Student: The target is a YlxR family protein from Aeromicrobium.

Target sequence: MAQPLRQTGRLGEVVRTCIGCRQRSDKADLVRVVAVQGSTATVVTPDPHGTLPGRGAHLHPTVRCLDLATRRKAFGRALRVEGPLDLDAVAGAVTDREPQHDHEERNSAP

Starting nanobody sequence: QWQLVESGGGLVQAGGSLRLSCTASGFTLSILNSGWYRQTAGNEREWVAAITRKGSTIYADSVKGRFTISRDNAKNTVYLQMNSLKPEDTAVYYCAAGFRSPRIRSGNARYWGQGTPVTVSS

Co-folded model of the target and the binder:
Amino acid sequence: MAQPLRQTGRLGEVVRTCIGCRQRSDKADLVRVVAVQGSTATVVTPDPHGTLPGRGAHLHPTVRCLDLATRRKAFGRALRVEGPLDLDAVAGAVTDREPQHDHEERNSAP
Amino acid sequence: QWQLVESGGGLVQAGGSLRLSCTASGFTLSILNSGWYRQTAGNEREWVAAITRKGSTIYADSVKGRFTISRDNAKNTVYLQMNSLKPEDTAVYYCAAGFRSPRIRSGNARYWGQGTPVTVSS
């Protein structure tokens, strides 16, 4: 056997706090984001593999938590950046990961 | 629990006007790109208009100059003002939110309203 399960015995679970709803959750259920300086704004950039350098923040990939984080101005505070933020990439990542709404009266379209 | 609810559809004479409304509940509409699609008989959905998170507006060529999309953030509502209506504008109109491109076919939006029918008679 190559390696023992290095994460299982040492960690049990890895938890982070969502910057939107402020609840603790398994890291696997969250999207990590980092600040990347763009030409006109700081881009809040999803980091699904955890490989990008810099301070990270974590968010449930739900519209609710994106909404909370945006209204509370939590991205700038958590990432320790000032100035305008571009949230298009994280909004896209949240939209891609939000659980499907397959009930027609819950506004799924054909 | 989220919802998009359209209203304002109906029967109108060619050359007339209608204003469609789409009110979101359960989330702040302006955090997503949102817009309007329409579907005629034969299962073709086509994009009509979009308003981005930042407030930029984009229109399909077939409606440009006749339709205006707008958003009232205080009411959590996006509107489609439809002027100079033509019989070919007859369709079920759907509010949609959560798409990456306003020109992507209707299957790419994450959230949809139930639709409001519009009939333009000659």

Every structure and binding outcome here is computed rather than measured.

Can the R53Q variant out-bind the starting design, our first template?

Tutor: Yes, it is predicted to. In the binder's CDR2, Arg53 rests against target Leu87 and forms a salt bridge with Asp88. Gln53 gives up the charge but lies against both residues and hydrogen bonds to target Asp86. Nearby, binder Asn33 gains a hydrogen bond to Asp88, while binder Lys54 loses its Asp88 salt bridge and settles against Asp86. The rearranged polar contacts seem to repay the lost charge pairing. This variant becomes the template.

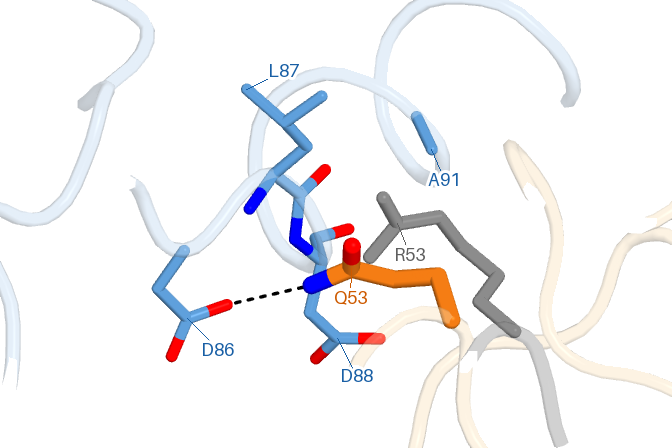
R53Q beside target Asp86, Leu87 and Asp88, with the old side chain gray, the new one orange and target residues blue. In every panel, a dashed line is a polar contact in that particular model; the description keeps to bonds found in a majority of the models.

Student: Will T28N let the binder engage the target more strongly?

Tutor: No, less strongly, according to the prediction. Thr28 in CDR1 hydrogen bonds to Asp67 on a target helix through both its backbone and its side chain. Asparagine is also polar, but its different reach may spoil that paired geometry. The variant has no reliable pose to confirm this, and Thr28 stays.

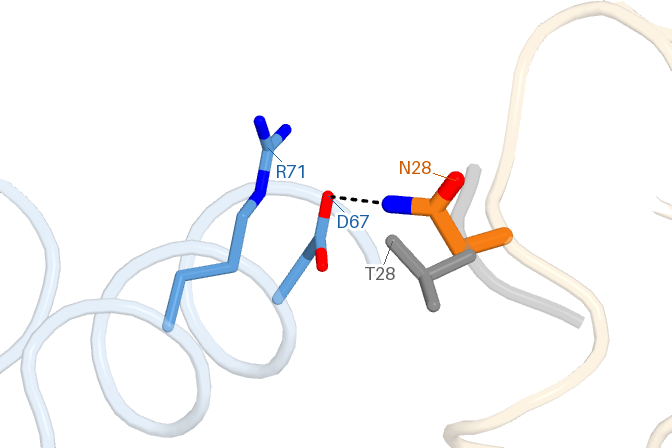
T28N near target Asp67 and Arg71.

Student: True or false: the variant with I31Q and Q53Y would outperform the template in binding the target.

Tutor: False, it is predicted to underperform badly. Ile31 in CDR1 lies against target Leu66, Asp67 and Thr70, while binder Gln53 meets the loop from Asp86 to Asp88. The mutations make a hydrophobic contact polar and put a bulky ring beside that loop. Either could be responsible, and the new complex is too uncertain to interpret.

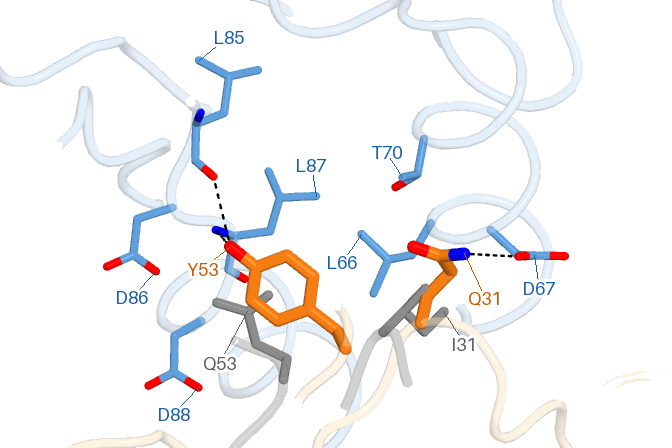
I31Q and Q53Y with target Leu66, Asp67, Thr70 and Leu85 through Asp88.

Student: What is the net effect on binding when the template takes R100W and Y111I?

Tutor: A large predicted loss. In the template's CDR3, Arg100 lies along target Gly92 and forms a salt bridge with Asp96, while Tyr111 touches target Val63 and hydrogen bonds to Glu98. Tryptophan cannot supply the charge, nor isoleucine the hydroxyl. No dependable pose emerges, and the effects cannot be separated here.

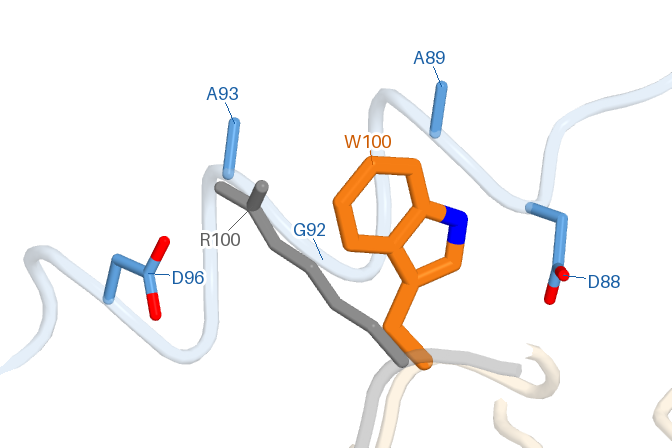
R100W near target Asp88, Gly92 and Asp96.

Student: Can a variant carrying F27L and G98E out-bind the template?

Tutor: No, it is expected to fall far short. Phe27 in CDR1 sits against target Val63, and Gly98 in CDR3 just grazes target Thr95. Leucine offers less surface than the ring, while glutamate adds bulk and negative charge near an acidic face. Both are plausible costs, but the variant cannot be placed with confidence.

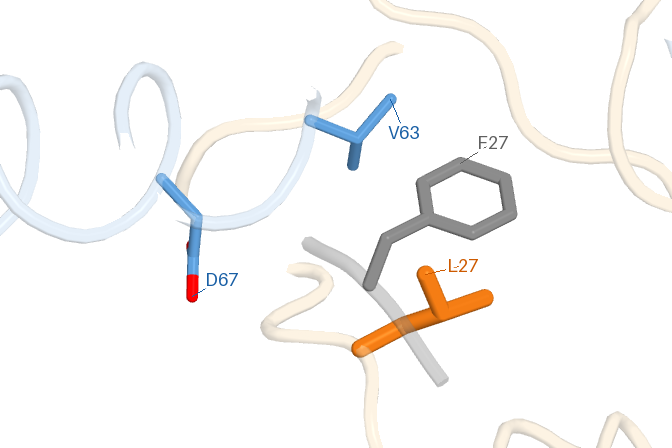
F27L beside target Val63 and Asp67.

Student: Will Q53R together with S101G make the binder hold the target more strongly?

Tutor: No, the modelled binding is weaker. Binder Arg53 regains its salt bridge with target Asp88 but lacks glutamine's hydrogen bond to Asp86. In CDR3, Ser101 had a hydrogen bond to Asp88, whereas Gly101 makes no lasting contact. The binder also shifts, losing contacts from its Ile31, Asn33 and Lys54. Neither mutation can take the blame alone.

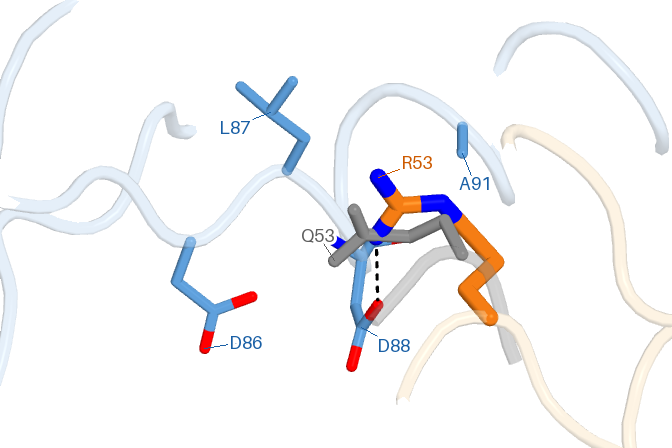
Q53R with target Asp86, Leu87, Asp88 and Ala91.

Student: True or false: the S101R variant would bind better than the template.

Tutor: False, it would underperform in the prediction. Arginine might seem a natural partner for target Asp88, yet it only brushes the residue to which binder Ser101 was hydrogen bonded. The pose moves, and framework Tyr94 and Trp112 lose their contacts with target Pro110 and Ala109, respectively. The long side chain probably fits poorly here despite its charge.

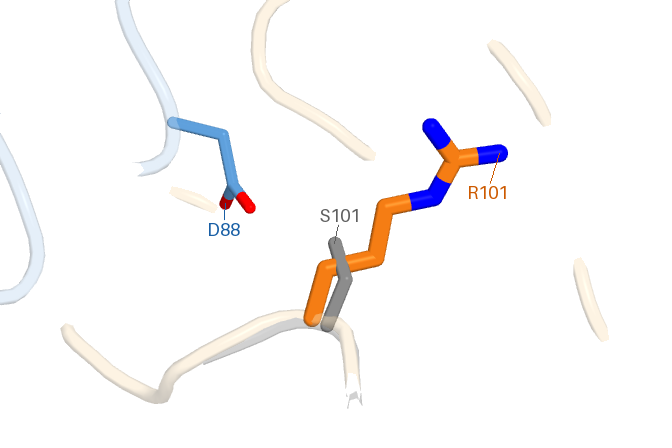
S101R next to target Asp88.

Student: What does Y111L do to binding overall?

Tutor: It brings a large computed loss. Binder Tyr111 sets its ring against target Val63 and hydrogen bonds to Glu98. Leucine remains hydrophobic but has neither the flat ring nor the hydroxyl, and the variant finds no trustworthy pose. Since this mutation comes alone, it suggests that hydrophobicity is not enough at this position.

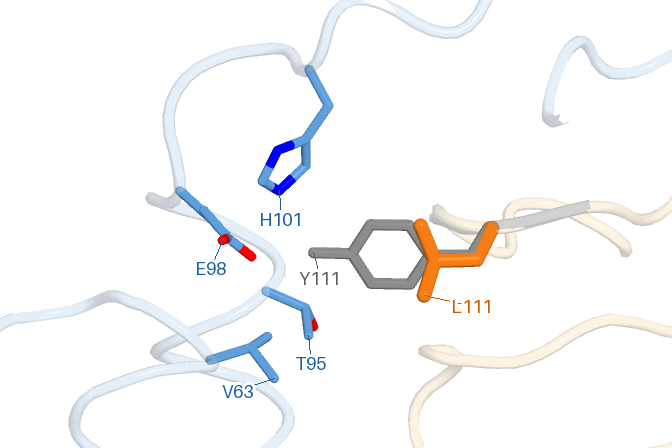
The Y111L variant laid onto the template's pose, with target Val63, Thr95, Glu98 and His101.

Student: Can the I31Y and G98Q variant bind more tightly than the template?

Tutor: No, its predicted binding falls well short. Binder Ile31 fits against the target helix at Leu66, Asp67 and Thr70, and binder Gly98 sits close to target Thr95. Both replacements are larger, so crowding is a reasonable guess, though there is no convincing pose to check it against.

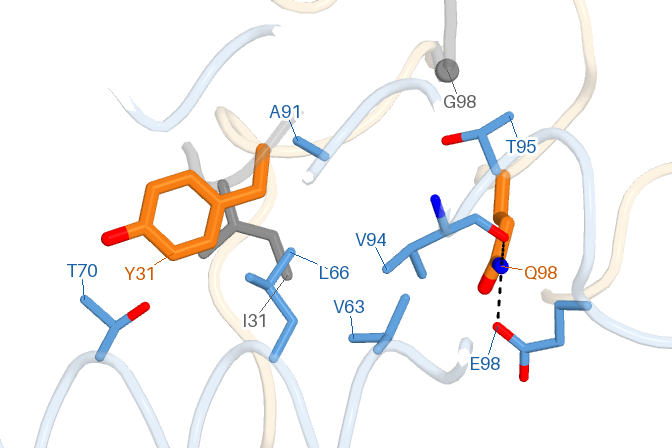
I31Y and G98Q among target Val63, Leu66, Thr70 and Thr95.

Student: Will P102N and R110L let the binder engage more strongly?

Tutor: Yes, more strongly, as modelled. Both lie in CDR3. Arg110 hydrogen bonded to the backbone of target Pro99, whereas Leu110 nestles against Thr95 and Glu98, presumably using their nonpolar carbons. Binder position 102 has no steady contact before or after, though it could influence loop shape.

Elsewhere, binder Leu32 meets target Val63 and binder Arg100 bonds to the backbone of target Gly92. The binder's Asn33 and Tyr111 lose their hydrogen bonds, and its Tyr94 leaves target Pro110. The leucine offers the more visible explanation, but the gain belongs to the pair, and both enter the template.

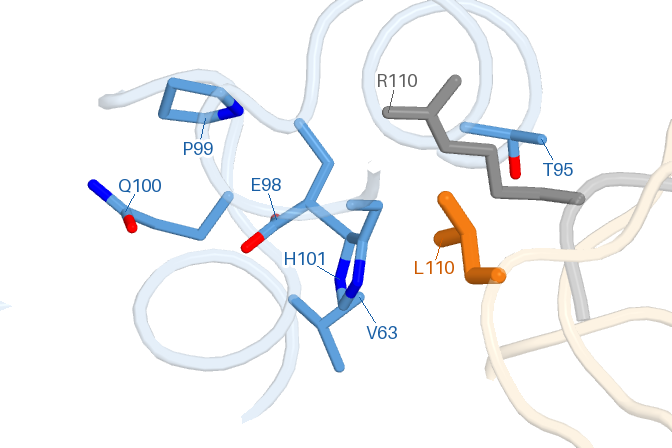
R110L with target Thr95, Glu98 and Pro99.

Student: True or false: adding K54H and R100T would improve on this template.

Tutor: False, binding is predicted to be far weaker. In CDR2, His54 still touches target Asp86, but a hydrogen bond replaces lysine's salt bridge. Binder Thr100 keeps contact with target Gly92 while losing arginine's backbone hydrogen bond there and its salt bridge with Asp96. Removing positive charge opposite these aspartates is a likely cause.

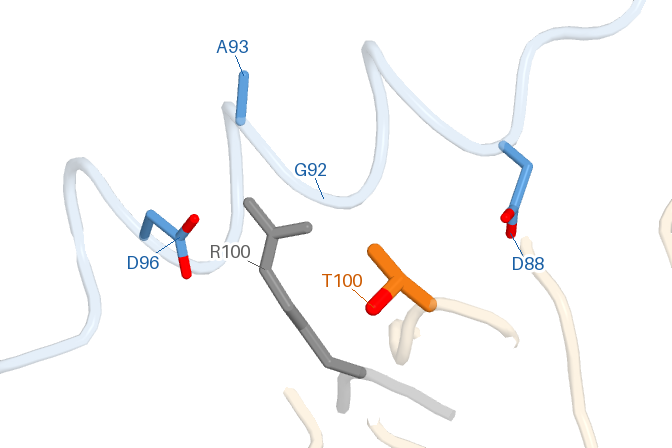
R100T near target Gly92, Ala93 and Asp96.

Student: What is the net effect of N33P with Q53R?

Tutor: A net gain in predicted binding. Asn33 in CDR1 now only skims target Asp88, and Pro33 has no stable contact. Binder Arg53 keeps the packing against Leu87 and Asp88 and adds a salt bridge to Asp88, as does binder Lys54. Binder Arg100 leaves target Gly92 and bonds to the backbone of Thr95 and Asp96.

Glutamine was preferred at position 53 earlier, so context seems to matter. Proline may stiffen CDR1 helpfully, but no variant isolates it. Both mutations are carried forward.

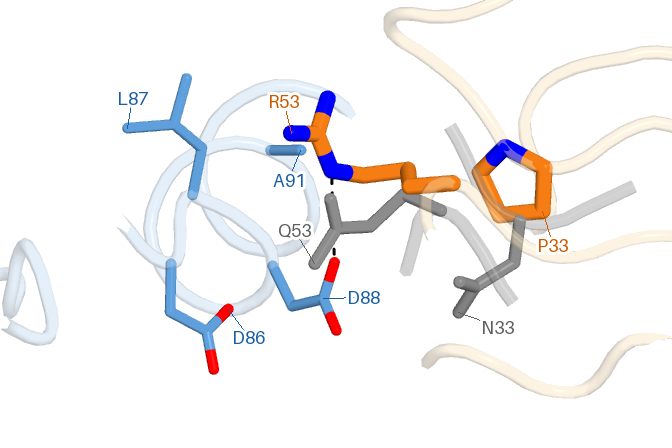
N33P and Q53R beside target Asp86, Leu87 and Asp88.

Student: Can the R53W variant out-bind that template?

Tutor: No, it falls far short in the prediction. Binder Trp53 spreads over target Leu85, Asp86 and Asp88, but arginine's salt bridge to Asp88 disappears, along with the one from binder Lys54. A large aromatic surface seems a poor substitute for a flexible polar side chain at this acidic loop.

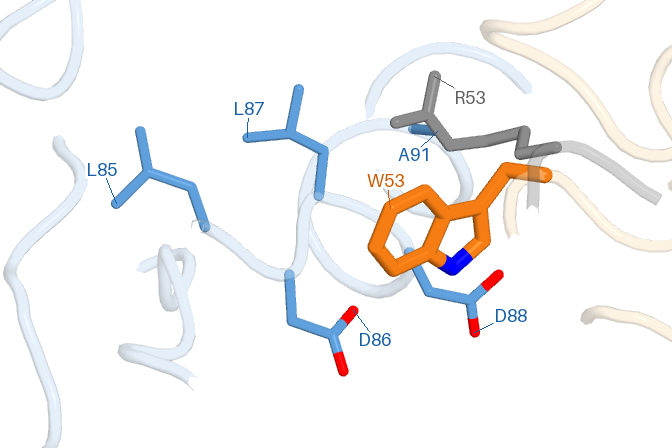
R53W with target Leu85 through Asp88.

Student: Will F99N and R105K strengthen the interaction?

Tutor: No, they are expected to weaken it. In CDR3, position 99 makes only glancing contact with target Thr95 as either residue, and position 105 has no persistent contact as arginine or lysine. The contacts do not explain this loss.

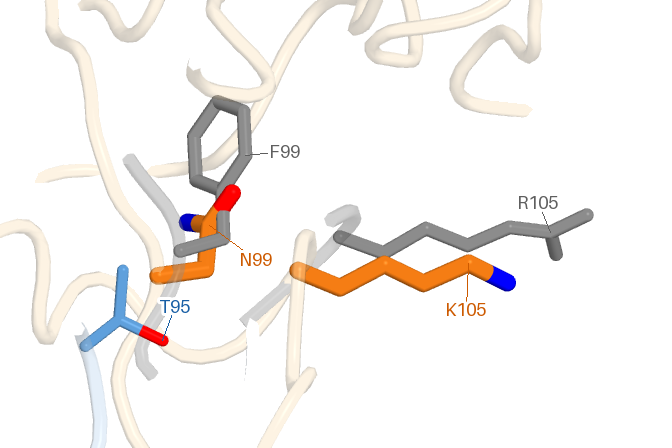
F99N and R105K with target Thr95.

Student: True or false: the R100N and N108H variant would outperform the template.

Tutor: False, its computed binding is much poorer. The template's Arg100 hydrogen bonds to the backbone of target Thr95, Asp96 and Glu98, and also to target Gln100. Arginine suits such a helix end, where carbonyl oxygens are exposed. The shorter asparagine hardly reaches the helix, and binder Ser101 loses its backbone bond to Asp96. Position 108 in CDR3 has no steady contact either way, so the arginine is the likelier, though unproven, cause.

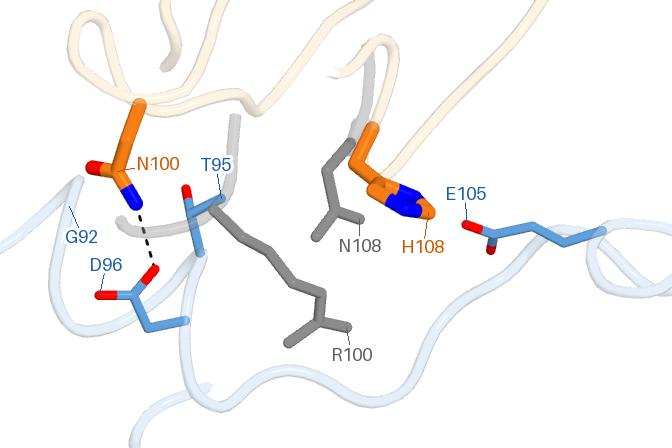
R100N and N108H near target Gly92, Thr95 and Asp96, with the old binder laid onto the new pose.

Student: How does binding change on balance with S101G and N108D?

Tutor: No net effect is predicted. Binder Ser101 now bonds to target Asp96 through its backbone, and glycine does the same. Binder Asp108, like the asparagine it replaces, has no regular partner on the target. Neither original side chain appears essential in this setting, and the template is unchanged.

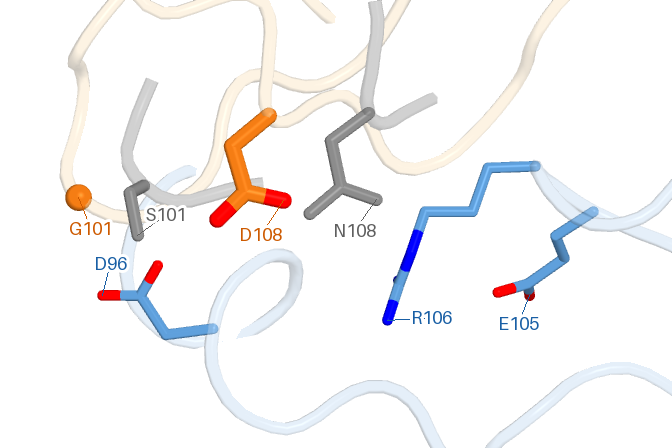
S101G and N108D with target Asp96, Glu105 and Arg106.

Student: Can the R105Y and L110Q variant beat the template?

Tutor: No, it is predicted to bind far less well. Binder Leu110 rests on target Thr95 and Glu98, where a polar glutamine may sit less comfortably. Binder Arg105 has no steady contact, but tyrosine could alter the loop. The variant's pose is too uncertain to decide between these ideas.

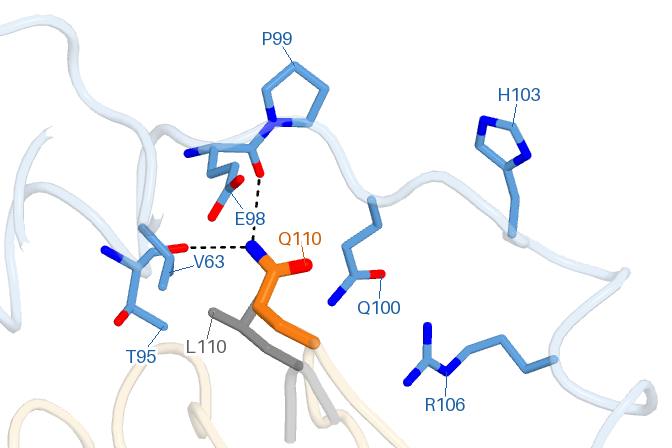
L110Q near target Val63, Thr95 and Glu98.

Student: Which design ranks best overall?

Tutor: The one carrying N33P, P102N and R110L, with position 53 back at its starting arginine. Its predicted binding is far better than the starting design's, and its interface is modelled with confidence.

Final sequence: QWQLVESGGGLVQAGGSLRLSCTASGFTLSILPSGWYRQTAGNEREWVAAITRKGSTIYADSVKGRFTISRDNAKNTVYLQMNSLKPEDTAVYYCAAGFRSNRIRSGNALYWGQGTPVTVSS

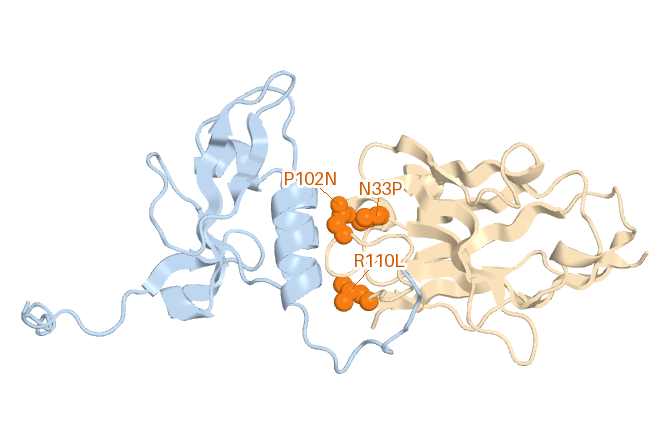
The whole final complex, with the target pale blue, the binder pale orange and side chains that differ from the start as orange spheres.

Student: What does this target want from a binder?

Tutor: The predictions favor well-placed positive charges and hydrogen bond donors facing its acidic surface. Binder Arg53 and Lys54 pair with the target loop bearing Asp86 and Asp88, although glutamine does better at 53 in the starting context. Binder Arg100 reaches the target backbone around Thr95 to Glu98, and the small Thr28 matches target Asp67. Binder position 101 contributes through its backbone, where serine or glycine appears to serve.

They also favor snug nonpolar contacts from the binder: Ile31 against target Leu66 and Thr70, Leu32 and the aromatic Tyr111 against target Val63, and Leu110 against target Thr95 and Glu98.

Single mutations argue against asparagine at binder position 28, tryptophan at 53, arginine at 101 and leucine at 111. With less certainty, paired mutations argue against enlarging the binder's Gly98, replacing its Ile31 or Arg100, or putting glutamine at 110. Positive charge seems to help where the side chain has the room and reach to meet a partner.